Side-chain replacements in a nanobody against cysteine dioxygenase

The target is cysteine dioxygenase from Pseudomonadota: MPTGENEVAFSLKEFVLEARSAAAEEHPVAAVNNLMVQTFADPDAIAAAVRPFGTGDETLYEDEQVSVYWVSFAPHELVPPHNHKMPAFLGVYQGVEINRLYRRARTGSLEEIKQKRLLPGDTLSLGGEGIHAVYAEGDAPSLGLHVYLGSLSTIERELFDSETGESMSFTTENYHKLVRPLD

The starting binder is this nanobody, numbered sequentially along its chain: QVQLVESGGGMVQPGGSLRLSCAASGFAFEFNGLSWVRRAPGKGPEWVSTISGFEGRTSYADSVKGRFTISRDNAKNTLYLQMNSLKPEDTALYYCTAHVKFLIHGEGVAITYWGQGTQVTVSS

A model of the two together, with the target as the first chain:
């Protein structure tokens, strides 16, 4: 009996429905993490089914319990260190994405503690206070799907100045003060 | 680049039928609500019908209920409006619209996109 009798090409709509279902489970962090790992086990299926929509982040679904985004990061611009104030689940299906992970030192400075190089098929989860900066490695953008356990567009969350450690509201104005060319 | 291109308009006698199409590109078509809006000569825009992104829920203005049917084909990124039992009052420029949501620099932004419109003329 072929194991592929129920094989269906990747469907972005079905992924969103599964993310909504996982977010409603008793243990949503574990459920979404499992979904991400299973989904990204075949990144080529995602790439075949999902055409790039443009640059930036397009909302696929959002309510008070869960957000799902299609995400593209540029290779020549570092997104400043920031948090999400909710559990965040990142997956890369095309390109190469660098995540610089930070913590706040007791002195108030911001310390980079790790870099994670995400290849197609890799996933990353961050807790609500997790701080990261992001860019695509090379000359092409990274493409991914992100799930957040909450309403990302409405939460008040923080950007950080990587040199001073100063926190500020994540707004367009403050983003522009902190965004830097990659060097 | 978001684009919406309407077609299928024309002249028809009262009681006739037309099917409008709207070809869409540049956004996640299946996740976004889509609407038809019309503008009759000398009047402001009038909402006609909406189909939601996920559940495919439809709604209609009272003036078109029972005569018009909105539908979408996600595989073709195309929105349709089937117009039956057309009346002279249905004469208008018909626009396709899409309400697309983004997260831009940490802020949610909703943008409504409009096509160029297609003319429907119901002459008695």
């Amino acid at each position: 009996m072929p194991t592929g009798e129920n094989e269906v090409a990747f469907s972005l709509k079905e992924f969103v429905l599964e993310a909504r279902s996982a977010a409603a489970e008793e243990h949503p962090v574990a459920a979404v993490n499992n979904l991400m790992v299973q989904t990204f086990a075949d990144p080529d299926a995602i790439a075949a089914a999902v055409r790039p929509f443009g640059t930036g982040d397009e909302t696929l679904y959002e309510d008070e319990q869960v957000s799902v985004y299609w995400v593209s990061f540029a290779p020549h611009e570092l997104v400043p260190p920031h948090n999400h104030k909710m559990p965040a689940f990142l997956g890369v299906y095309q390109g190469v994405e660098i995540n610089r992970l930070y913590r706040r030192a007791r002195t108030g400075s911001l310390e980079e503690i790790k870099q994670k190089r995400l290849l197609p098929g890799d996933t990353l989860s961050l807790g609500g206070e997790g701080i990261h900066a992001v860019y695509a490695e090379g000359d092409a953008p990274s493409l991914g799907l992100h799930v957040y356990l909450g309403s990302l567009s409405t939460i008040e969350r923080e950007l950080f100045d990587s040199e001073t450690g100063e926190s500020m509201s994540f707004t367009t104005e403050n983003y522009h003060k902190l965004v830097r060319p990659l060097d | 680049q978001v684009q919406l291109v309407e077609s299928g308009g024309g002249m028809v006698q009262p009681g006739g039928s037309l099917r409008l199409s709207c070809a869409a590109s540049g956004f996640a078509f299946e996740f976004n609500g889509l609407s038809w809006v019309r503008r009759a000569p000398g009047k402001g825009p009038e909402w006609v019908s909406t189909i939601s992104g996920f559940e495919g829920r439809t709604s209609y203005a009272d003036s078109v209920k029972g005569r018009f049917t909105i539908s979408r084909d996600n595989a073709k990124n195309t929105l349709y409006l089937q117009m039956n039992s057309l009346k002279p009052e249905d004469t208008a420029l018909y626009y396709c619209t899409a309400h697309v949501k983004f997260l831009i620099h940490g802020e949610g932004v909703a943008i409504t996109y409009w096509g160029q419109g297609t003319q429907v003329t119901v002459s008695s």

Every structure and effect here is computed by modelling and comparing interfaces, and none is measured.

Does lysine in place of the binder's Leu103 affect binding? It seems to: predicted binding weakens sharply. Leu103, in CDR3, makes a backbone-to-backbone hydrogen bond with the target's Asp57 and nestles against its Tyr69, Leu152 and Ser153. With lysine, the binder cannot be placed reliably, probably because this largely nonpolar patch is a costly place to bury a charge. The starting design remains the template, the best version so far, on which each round builds.

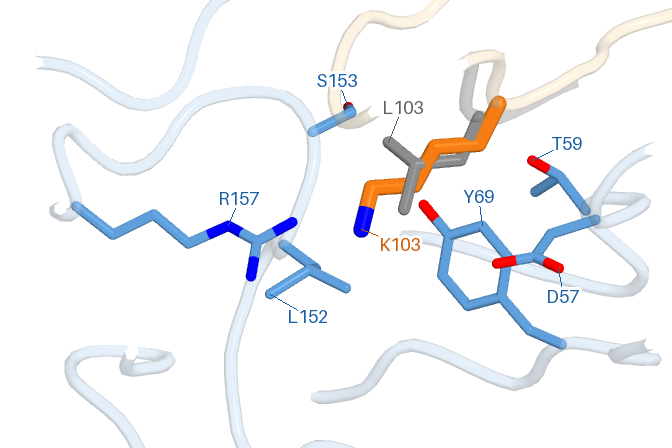
Lysine (orange) in place of the binder's Leu103 (gray), with target residues in blue, including Asp57, Tyr69 and Leu152. Here and below, any dashes link polar atoms that lie close in one sampled model; a bond that most other predictions lack is treated as absent in the text.

Would isoleucine in place of the binder's Leu103 hurt? No, it is predicted to be essentially neutral. Isoleucine keeps the backbone bond to the target's Asp57 and still meets Tyr69 and Ser153, though it loses Leu152. The patch appears to accept a hydrophobic residue of the same size, but with nothing gained, the template keeps leucine.

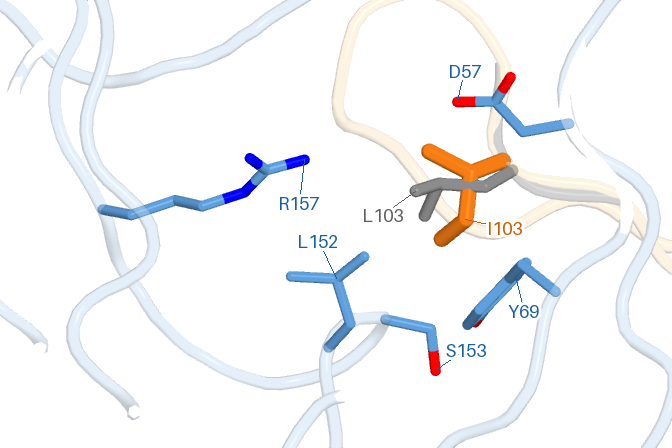
Isoleucine in place of the binder's Leu103, near the target's Tyr69, Leu152 and Ser153.

Is tyrosine in place of the binder's Phe31 a gain, a loss or neutral? A large predicted loss. Phe31, in CDR1, lies against Leu12, Lys13 and Val16 on a target helix and Leu60 on a target strand. Tyrosine adds only a hydroxyl, yet no dependable binding arrangement emerges. That hydroxyl may lack either room or a hydrogen-bond partner, and Phe31 stays.

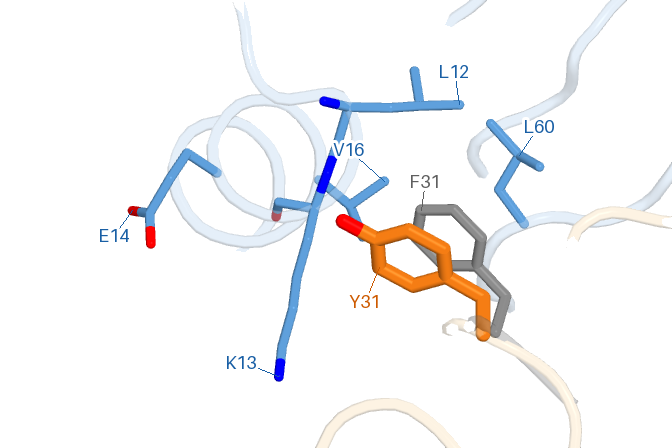
Tyrosine in place of the binder's Phe31, overlaid on the template's pose beside the target's Leu12, Lys13, Val16 and Leu60.

How does lysine in place of the binder's Phe102 look? Promising: modelled binding improves. In CDR3, the phenylalanine rests against the target's Glu58 without answering its negative charge. Lysine keeps that contact and adds a salt bridge, which seems to outweigh the loss of a hydrogen bond between the binder's Ala28 backbone and the same glutamate. Lys102 joins the template.

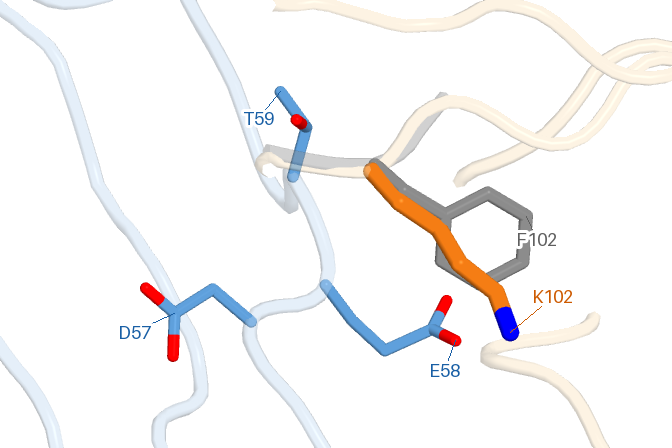
Lysine in place of the binder's Phe102, beside the target's Asp57, Glu58 and Thr59.

What happens to affinity with leucine in place of the binder's Lys102 and lysine in place of its Ile111? Predicted affinity falls steeply. Leucine only grazes the target's Glu58, and the salt bridge is gone, while binder position 111 has no lasting contact either way. CDR3 picks up contacts with the target's Asp57, Phe73 and Tyr175, but its Lys101 loses a backbone bond to target Thr59, and its Leu103 leaves target Leu152 and Ser153. The loop seems to shift, though neither replacement can be blamed alone. Both are dropped.

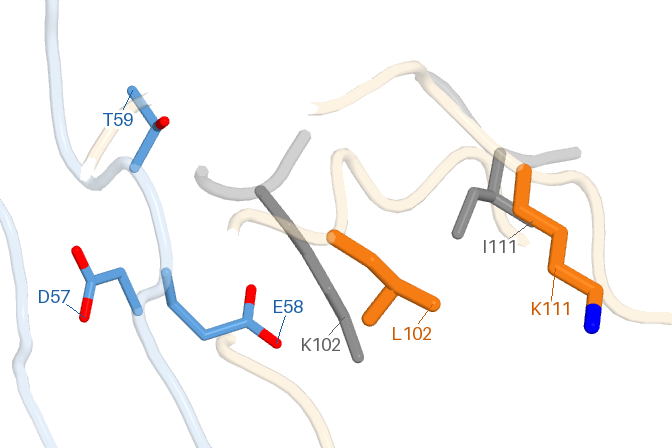
Leucine in place of the binder's Lys102 and lysine in place of its Ile111, with the target's Asp57, Glu58 and Thr59.

Does tyrosine in place of the binder's Glu107 make a difference? Apparently so: computed binding weakens. This CDR3 glutamate hydrogen-bonds to both the backbone and side chain of the target's Thr172. Tyrosine still touches neighbouring Thr171 but makes neither bond, suggesting that a carboxylate suits this end of the helix better. The binder's Phe54 also loses its backbone bond to target Lys13. Glu107 stays.

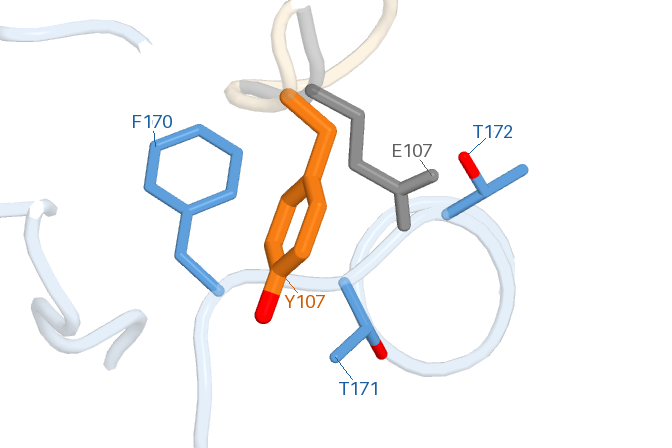
Tyrosine in place of the binder's Glu107, near the target's Phe170, Thr171 and Thr172.

Is there any harm in proline in place of the binder's Ala28 together with valine in place of its His105? Yes, predicted binding suffers badly. Proline, in CDR1, keeps alanine's contact with the target's Phe53 and adds Glu58 and Leu60. Valine, in CDR3, meets the target's Thr172 and Tyr175 as histidine does. These contacts don't explain the drop or show which replacement causes it, and the template is unchanged.

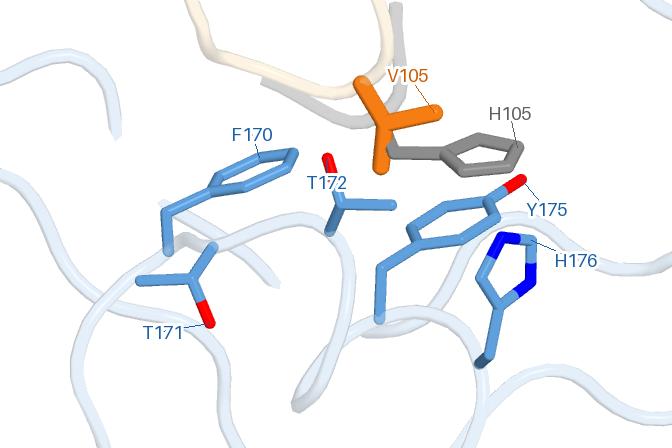
Valine in place of the binder's His105, near the target's Thr172, Tyr175 and His176.

Does isoleucine in place of the binder's His105 count as a gain, a loss or neither? A predicted loss. Isoleucine also sits against the target's Thr172 and Tyr175, although the binder's Glu107 loses touch with target Thr171. A flat ring may fit this helix better than a branched aliphatic side chain does. His105 is retained.

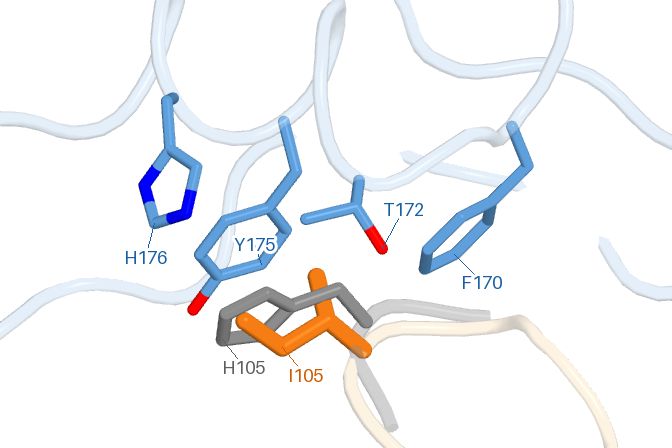
Isoleucine in place of the binder's His105, near the target's Phe170, Thr172 and Tyr175.

What is the outlook for tryptophan in place of the binder's Ala28 plus glutamate in place of its Ala110? Good: modelled binding improves. Where alanine reaches only the target's Phe53, tryptophan spreads across Leu12, Val50, Pro52, Phe53, Leu60 and Trp70. Binder position 110, in CDR3, has no consistent contact before or after. The binder's Phe54 now meets target Arg20 and gives up its backbone bond to Lys13. Covering the hydrophobic patch is a plausible reason for the gain, but this round doesn't separate the replacements. Both enter the template.

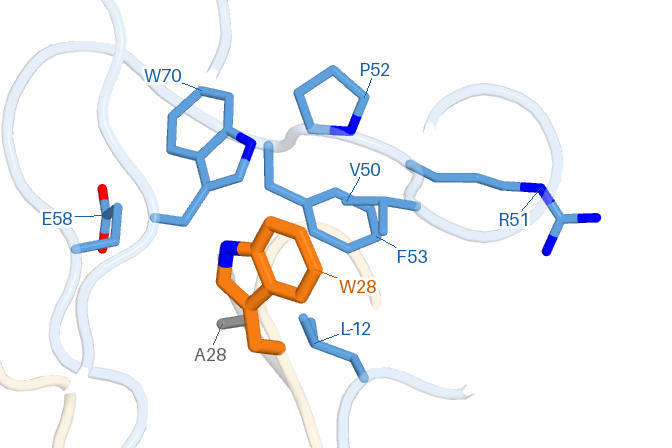
Tryptophan in place of the binder's Ala28, among the target's Leu12, Val50, Pro52, Phe53 and Trp70.

How does affinity respond to tyrosine in place of the binder's Gly26 and proline in place of its Phe54? It is predicted to decrease. Tyrosine, in CDR1, settles against the target's Phe53, which glycine hardly reaches. In CDR2, however, Phe54 covers the target's Lys13, Val16, Leu17, Arg20 and Tyr61, whereas proline merely brushes Tyr61. That lost coverage may be the cost, although neither change is tested alone. Neither is kept.

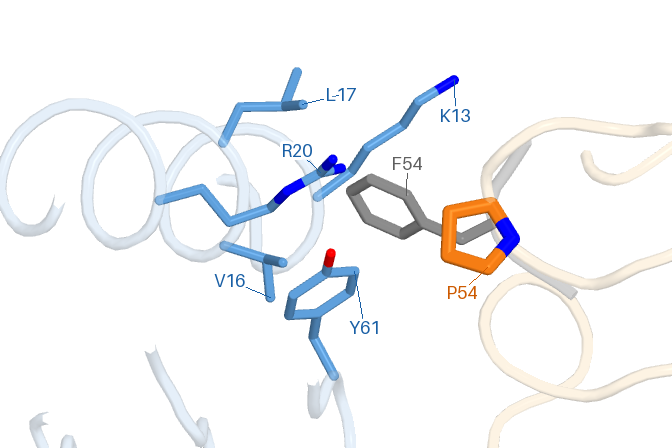
Proline in place of the binder's Phe54, near the target's Lys13, Val16, Leu17 and Tyr61.

Does tryptophan in place of the binder's Leu103 alter binding? It seems to: predicted binding is far weaker. Tryptophan keeps leucine's contacts with the target's Asp57, Tyr69, Leu152 and Ser153 and even adds Phe170, so the contacts offer no explanation. Since isoleucine is tolerated here, the larger ring may simply crowd the site. The template keeps Leu103.

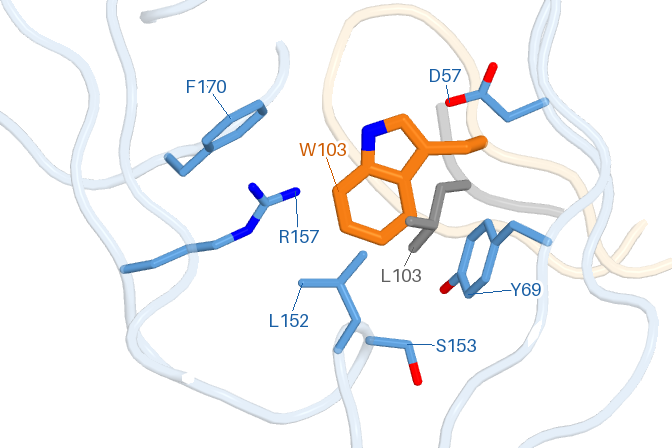
Tryptophan in place of the binder's Leu103, among the target's Asp57, Tyr69, Leu152 and Phe170.

Would isoleucine in place of the binder's Trp28 cost anything? Yes, computed binding suffers. Isoleucine holds on to the target's Phe53, Leu60 and Trp70 and gains contact with Glu58, including a backbone hydrogen bond, but loses Leu12, Val50 and Pro52. Other losses include the salt bridge from the binder's Lys102 to target Glu58. This single replacement suggests that tryptophan's breadth matters, and Trp28 stays.

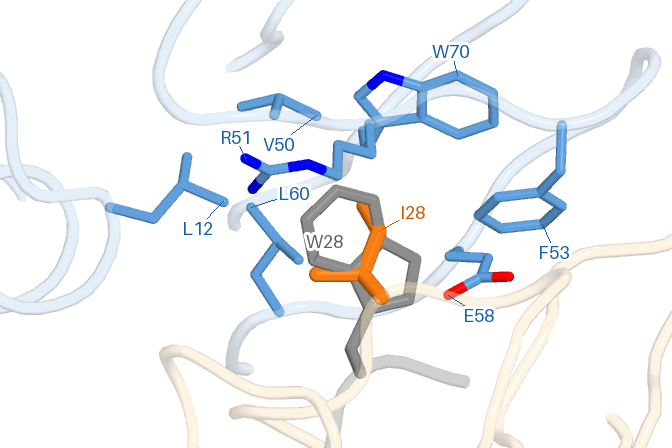
Isoleucine in place of the binder's Trp28, near the target's Phe53, Glu58, Leu60 and Trp70.

Is aspartate in place of the binder's Gly108 better, worse or neutral? Worse, by prediction. Aspartate, in CDR3, makes fuller contact with the target's Ser153, which glycine only skims. Meanwhile the binder's Glu107 trades a hydrogen bond to target Thr172 for simple contact, and its Leu103 stops leaning on target Asp57. Glycine's flexibility may help these neighbours sit properly, and it remains in the template.

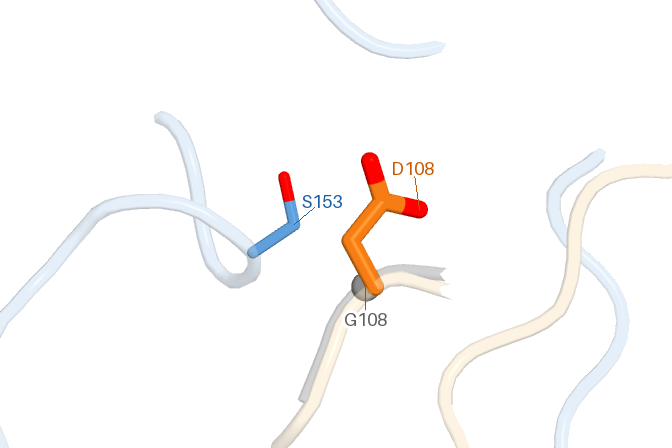
Aspartate in place of the binder's Gly108, beside the target's Ser153.

How does phenylalanine in place of the binder's His105 fare? Unremarkably, with modelled binding about the same. It keeps the target's Thr172 and Tyr175 and adds His176. Set beside the isoleucine result, this suggests that a flat ring matters more here than histidine's polar atoms. The template keeps His105.

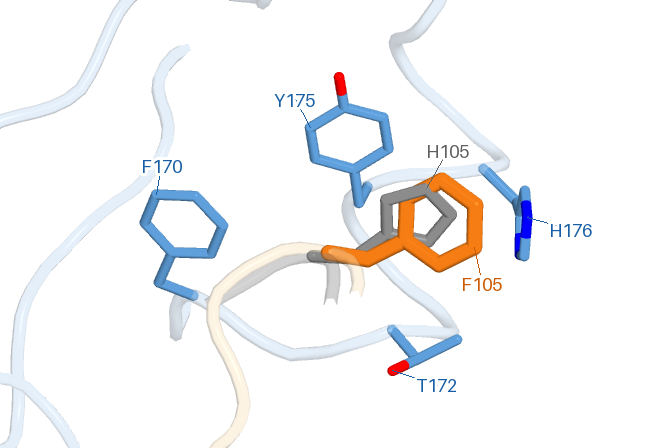
Phenylalanine in place of the binder's His105, near the target's Thr172, Tyr175 and His176.

What does tryptophan in place of the binder's Phe54 do to affinity? Predicted affinity increases. Tryptophan preserves contact with the target's Lys13, Val16, Leu17 and Tyr61 and adds a hydrogen bond to the backbone of its Leu60, presumably through the ring NH that phenylalanine lacks. That bond may more than offset losing touch with target Arg20, and the binder's Trp28 slipping off target Val50. Trp54 joins the template.

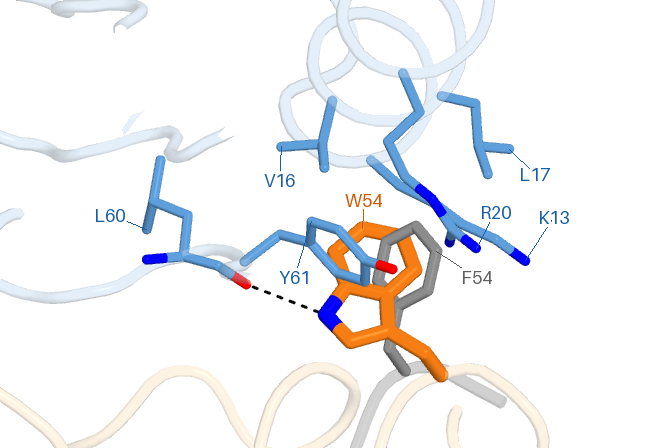
Tryptophan in place of the binder's Phe54, among the target's Lys13, Val16, Leu17, Leu60 and Tyr61.

Does lysine in place of the binder's Gly106 change binding? It appears to: computed binding weakens. This CDR3 glycine makes only glancing contact with the target's Arg157 and Phe170, while lysine lies against Phe170 and forms a salt bridge with target Asp57. The added contacts don't account for the decline; perhaps the loop needs a backbone shape that glycine adopts more easily. Gly106 stays.

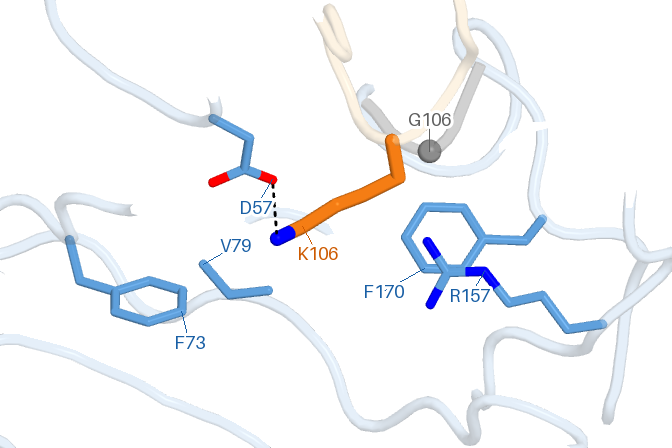
Lysine in place of the binder's Gly106, near the target's Asp57, Arg157 and Phe170.

The best design in the series carries Trp28, Trp54, Lys102 and Glu110, and is predicted to bind far better than the start: QVQLVESGGGMVQPGGSLRLSCAASGFWFEFNGLSWVRRAPGKGPEWVSTISGWEGRTSYADSVKGRFTISRDNAKNTLYLQMNSLKPEDTALYYCTAHVKKLIHGEGVEITYWGQGTQVTVSS

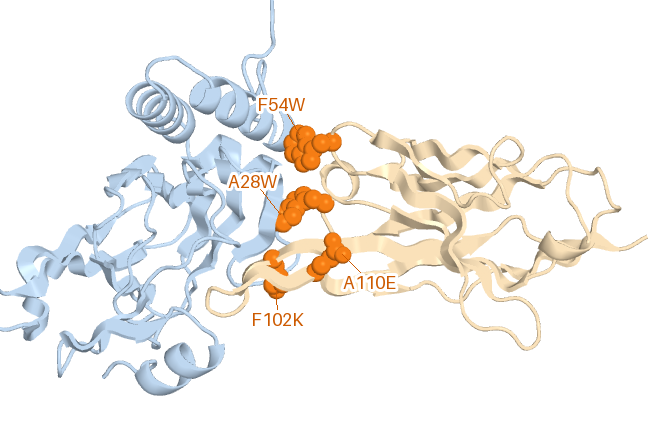
The final complex, with the target in pale blue, the binder in pale orange and side chains that differ from the start as orange spheres.

For this target, the predictions favor aromatic side chains in the binder's CDR1 and CDR2. Trp28 covers the hydrophobic patch around the target's Phe53 and Trp70. The binder's Phe31 and Trp54 lie along the target helix bearing Lys13, with Trp54 also bonding to the backbone of target Leu60. In CDR3, they favor a medium-sized hydrophobic residue at 103 and a flat ring at 105, while the backbones of binder residues 101 and 103 pair with the target strand at Thr59 and Asp57.

Charged residues complete the modelled interface. The binder's Lys102 pairs with target Glu58, and its Glu107 hydrogen-bonds to target Thr172. Its Glu30 and Glu55, never varied, form salt bridges with target Lys13 and Arg20.

The predictions argue against lysine or tryptophan at binder position 103, a hydroxyl on the ring at 31, isoleucine at 28 or 105, and tyrosine at 107. They also favor keeping the glycines at 106 and 108, where the side chains tried add contacts yet lower predicted binding.